Mutating an antibody Fv against a RelE family toxin

The target is a RelE family toxin from a type II toxin-antitoxin system of Piscirickettsia, possibly a single domain of the protein. The site spans its N-terminus, several strands and loops, and neighboring helices, mixing hydrophobic and charged side chains.

Target sequence: MPTYELRFKKSAIKDLTKITKSLPKSKRRLLKEQIDSLSYNPQPENSKKLKGYDSLYRVNMDNYRVVYTIEKGCIYIIEVILVAHRGEVYKLLKQMKVT

Starting Fv: VH: EVQLVQSGAEVKKPGASVKVSCKASGYTFTNYFMYWVRQAPGQGLEWIGEINPKNGNTNFNEKFKSRATLTVDTSTSTAYLELSSLRSEDTAVYYCARGNRLDYWGQGTLVTVSS VL: DIQMTQSPSSLSASVGDRVTITCKASQNVILKLAWFQQKPGKAPKGLIYSADRLHSGVPSRFSGSGSGTDFTLTISSLQPEDFATYYCQQGVLVEKTFGQGTKVEIK

Heavy and light chain residues carry the prefixes H: and L:, target residues carry none, and numbering is sequential along each chain. All structures and binding effects here are computed, not measured. Each variant is compared with the parent sequence, the best design so far, which changes only when a variant beats it.

The first variant, L:L31→P + L:V94→L + L:K96→L, gives a large predicted loss. In the parent sequence, L:L31 rests against target K32 and E33, L:V94 touches R7, and L:K96 forms a salt bridge with E5. The variant has no reliable pose, though proline may distort the loop and leucine cannot pair with a charge.

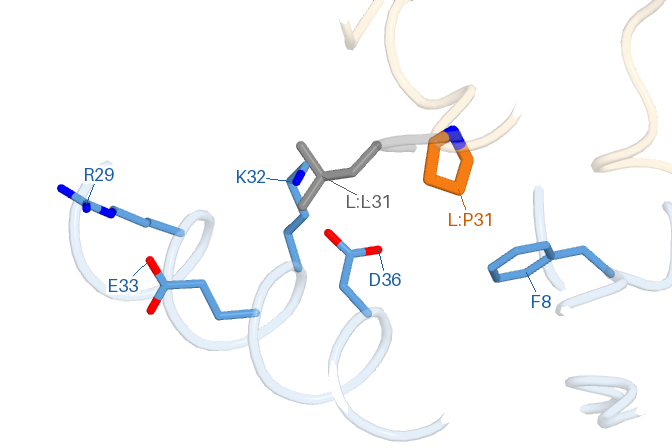
L:L31→P near target F8, K32, E33 and D36, with the old side chain gray, the new one orange and target residues blue. Only one of the repeated predictions is pictured each time, with dashes for its possible hydrogen bonds; the description keeps to bonds found in a majority of the models.

H:F33→W + H:N100→V + L:N28→Q is also predicted to diminish binding sharply. Originally H:F33 lies against I77, H:N100 hydrogen-bonds to the T3 backbone, and L:N28 hydrogen-bonds to T17. Valine lacks a polar side chain and the other replacements need more room, but without a dependable model the cause stays open.

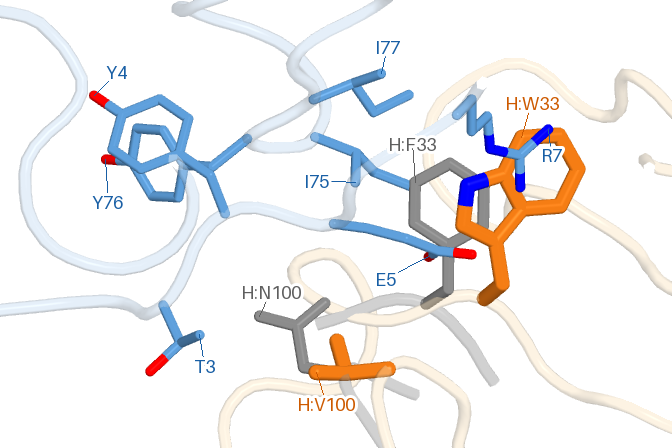
H:F33→W + H:N100→V near target T3, E5, R7 and I77.

With H:Y35→K + L:I30→N + L:K32→F, predicted affinity falls steeply. H:Y35 normally hydrogen-bonds to E5 and R7, L:I30 nestles against F8, L16 and target K32, and L:K32 touches L6. No convincing complex emerges; a polar asparagine among hydrophobic neighbors is one plausible cost.

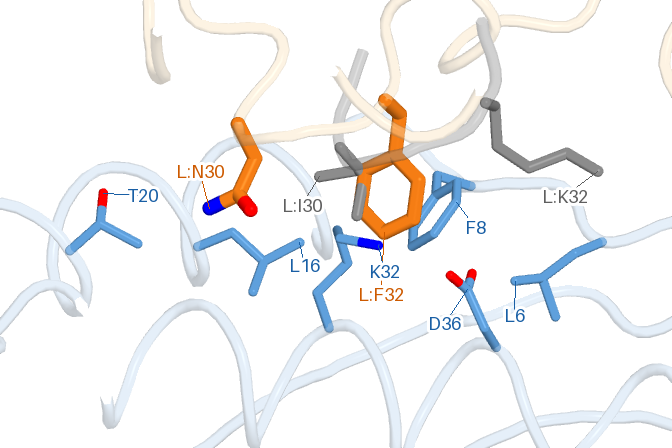
L:I30→N + L:K32→F near target L6, F8, L16 and K32.

H:N100→Y + L:R53→I + L:V94→L is a poorer predicted binder. In a shifted pose, the CDR-H3 tyrosine reaches M1 and P2, and its backbone bonds to E5. However, L:I53 loses the arginine's hydrogen bond and packing with Y40, and L:L94 only grazes R7 and Y76.

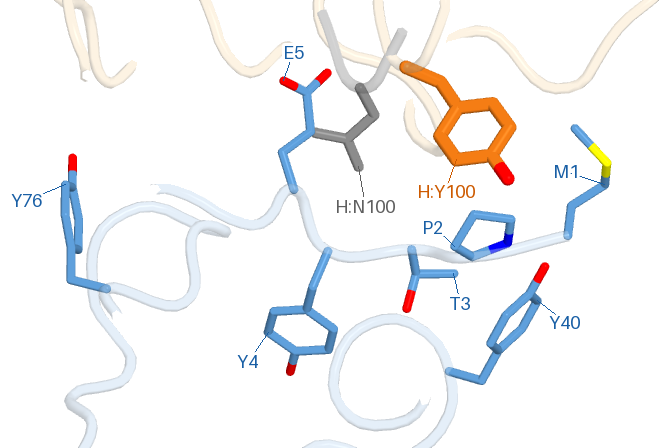
H:N100→Y near target M1, P2, T3 and E5.

H:N52→Y + L:V92→L leaves predicted affinity about level. H:N52 hardly reaches E71, whereas tyrosine settles against K72 and G73. In CDR-L3, leucine still contacts F8 and I13 but loses the backbone hydrogen bond to F8 as the pose moves. Gain and loss may cancel.

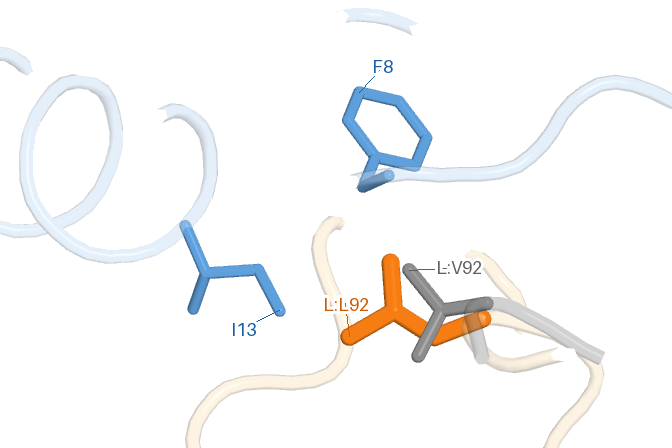
L:V92→L beside target F8 and I13.

L:R53→I + L:V94→L is computed to be unfavorable. Again the pose shifts, the Y40 contact disappears and the hold on R7 loosens. This pair thus incurs a predicted loss without H:N100→Y, although its two members cannot be separated.

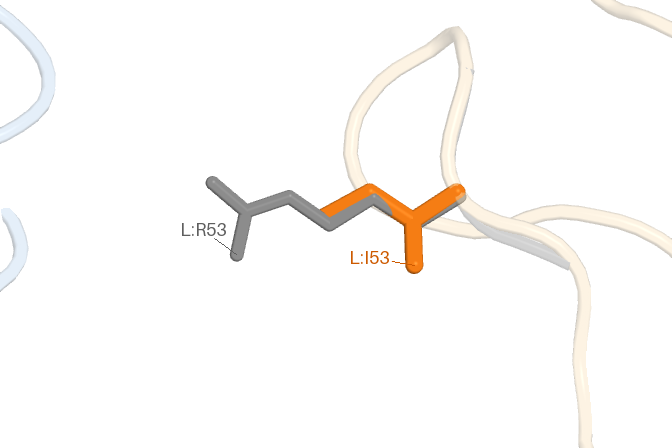
L:R53→I, with the old binder laid onto the new pose and no target residue close enough to draw.

For H:F33→K + L:G91→K, the result is a large predicted loss. One lysine replaces the ring against I77, and the other a glycine that just brushes L6. No trustworthy pose results, perhaps because long, charged side chains suit neither nonpolar spot.

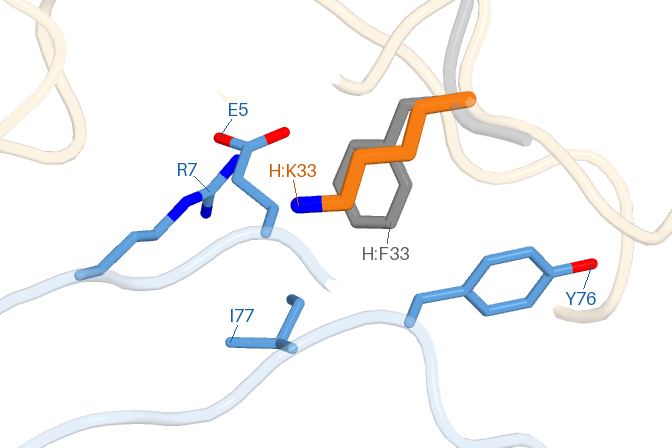
H:F33→K near target E5, R7, Y76 and I77, with the variant laid onto the parent's pose.

H:Y35→T + L:L31→F + L:G91→A is computed to be roughly neutral. Threonine gives up the hydrogen bonds to E5 and R7, and alanine makes only glancing contact. As the pose shifts, L:F31 keeps target K32 and extends to L6, F8 and D36, which may offset the lost bonds.

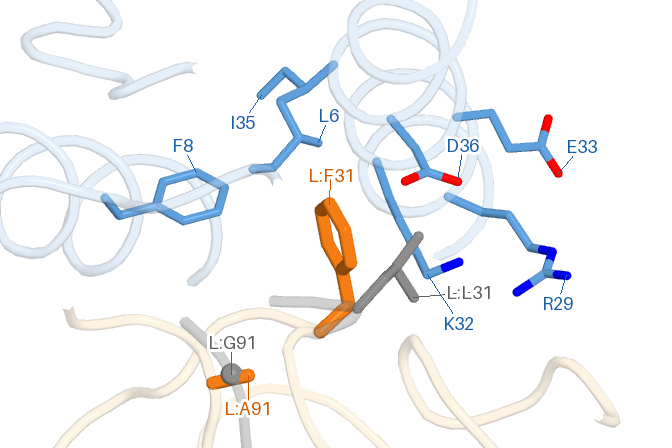
L:L31→F + L:G91→A near target L6, F8, K32 and D36.

H:N100→S + L:L31→W + L:R53→K brings a large predicted gain. Where leucine touched target K32 and E33, L:W31 lies against F8, L16, K32, I35 and D36 and hydrogen-bonds to D36. Tryptophan plausibly suits this hydrophobic patch with an acidic edge, offering both a broad ring and a hydrogen-bond donor. L:K53 trades Y40 for a salt bridge with E33, and H:S100 bonds to E5 through its backbone. The pose shifts, moving H:F33 from I77 to G73 and C74. Credit cannot be divided among the mutations, and all three enter the new parent sequence.

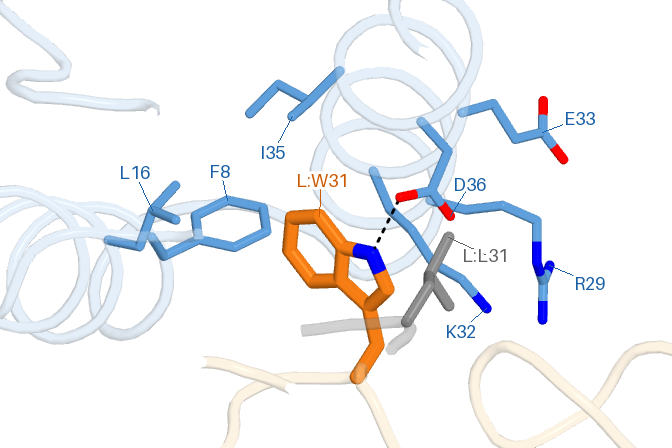
L:L31→W among target F8, L16, K32, I35 and D36.

From this parent, H:Y35→R + L:I30→L is predicted to diminish binding. L:L30 keeps F8 and L16 and adds I13. H:R35 forms a salt bridge with E5 but sits close to the positive R7, whereas tyrosine hydrogen-bonded to both. Repulsion may outweigh the new charge pair.

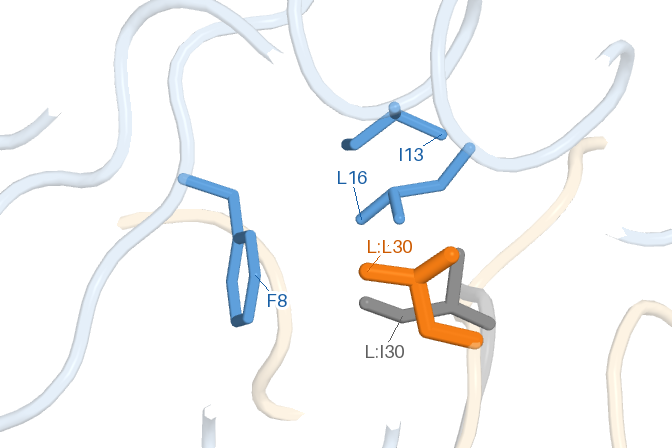
L:I30→L beside target F8, I13 and L16.

H:S100→N + L:W31→K is a far poorer predicted binder. The restored asparagine only skims T3 and E5, L:K31 makes no lasting contact, and the pose moves. Since the starting Fv also has H:N100, losing the tryptophan's packing is the likelier cause, though it is not isolated.

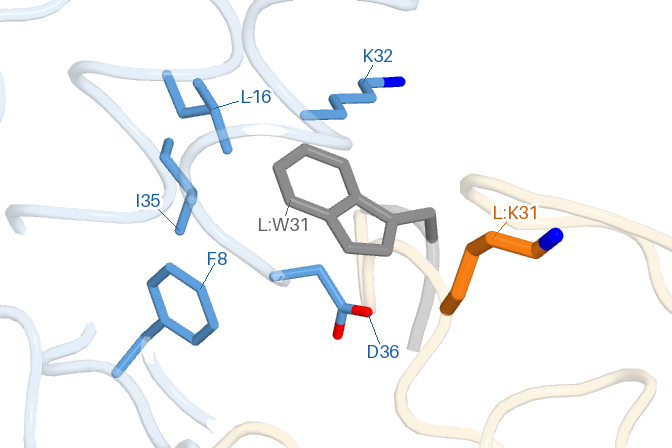
L:W31→K near target F8, L16, K32, I35 and D36.

Predicted affinity falls with H:E50→Y + L:L93→Y. In CDR-H2, a salt bridge with R7 becomes a hydrogen bond from a neutral side chain. L:Y93 meets I13 more firmly than leucine did, but L:W31 loses F8. Either lost interaction could contribute.

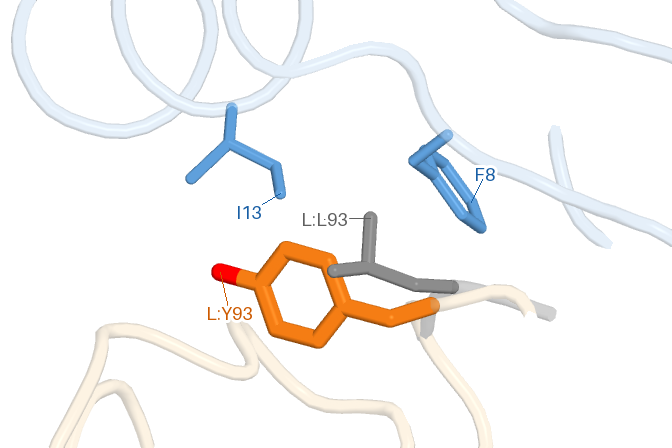
L:L93→Y beside target F8 and I13.

L:N28→W + L:S50→Q yields a predicted loss. L:W28 leans on T17 but lacks the asparagine's hydrogen bond to it and its contact with I13. L:Q50 keeps a backbone bond to target K32, yet no longer hydrogen-bonds to D36. Short polar side chains may fit these positions better.

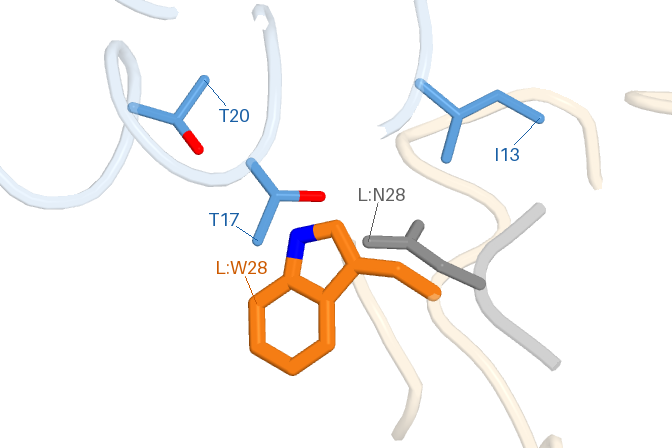
L:N28→W near target I13, T17 and T20.

H:F33→I + L:N28→K + L:V92→W is computed to be strongly unfavorable. It removes the ring against E5, G73 and C74, replaces the partner of T17, and adds bulk where valine fits against F8 and I13. The pose is too uncertain to show which matters most.

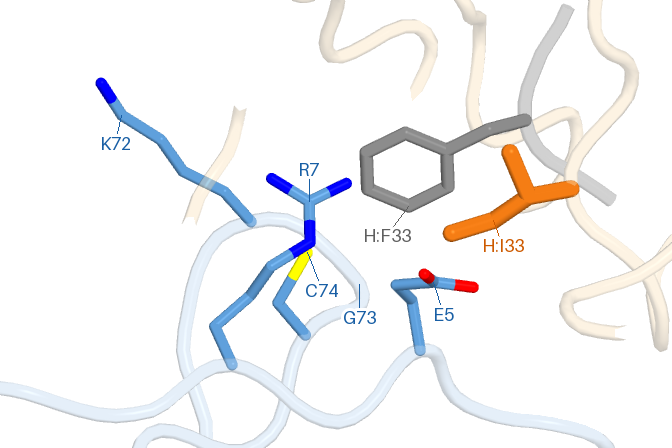
H:F33→I near target E5, G73 and C74.

H:N31→R + L:I30→L is predicted to boost binding. In CDR-H1, arginine rests on T3 where asparagine touched P2, while H:Y32 gains M1 and H:R101 gains M1 and P2. L:L30 again adds I13. These contacts apparently outweigh the lost hydrogen bonds from H:Y35 to R7 and L:S50 to D36. The result also points to H:Y35→R as the liability when this leucine appeared earlier. Both mutations are kept.

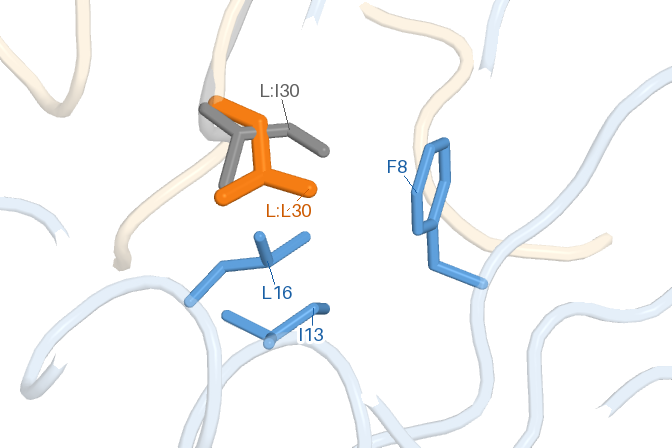
L:I30→L against target F8, I13 and L16.

The best design overall carries H:N31→R + H:N100→S + L:I30→L + L:L31→W + L:R53→K. It is a far better predicted binder than the starting Fv, with a confidently modelled interface.

Final Fv: VH: EVQLVQSGAEVKKPGASVKVSCKASGYTFTRYFMYWVRQAPGQGLEWIGEINPKNGNTNFNEKFKSRATLTVDTSTSTAYLELSSLRSEDTAVYYCARGSRLDYWGQGTLVTVSS VL: DIQMTQSPSSLSASVGDRVTITCKASQNVLWKLAWFQQKPGKAPKGLIYSADKLHSGVPSRFSGSGSGTDFTLTISSLQPEDFATYYCQQGVLVEKTFGQGTKVEIK

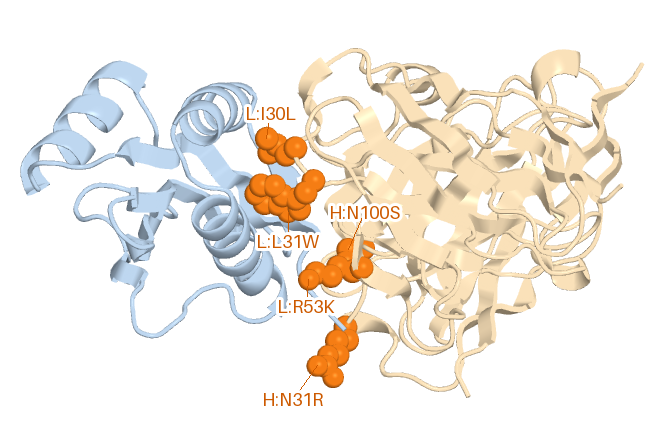
The whole final complex, with the target pale blue, the binder pale orange and side chains that differ from the start as orange spheres.

The predictions favor a light chain that covers the hydrophobic surface of F8, I13, L16 and I35. That means tryptophan at L:31, also bonding to D36, leucine at L:30, and valine at L:92, whose backbone pairs with F8. L:N28 supplies a short polar partner for T17. The neighboring, oppositely charged E5 and R7 are best met by H:E50 for R7, and L:K96 and the neutral H:Y35 for E5, with L:V94 against R7. H:F33 provides a ring beside G73 and C74, while H:R31, H:Y32 and H:R101 cover the N-terminus. H:S100 and L:K53 are retained but are not among the final model's main contacts, so their own value is uncertain.

The predictions disfavor variants with proline or lysine at L:31, asparagine at L:30, a positive charge at H:35, leucine at L:94, or replacements for H:F33, H:E50 and L:N28. Every mutation was tried in combination, so these preferences remain inferences.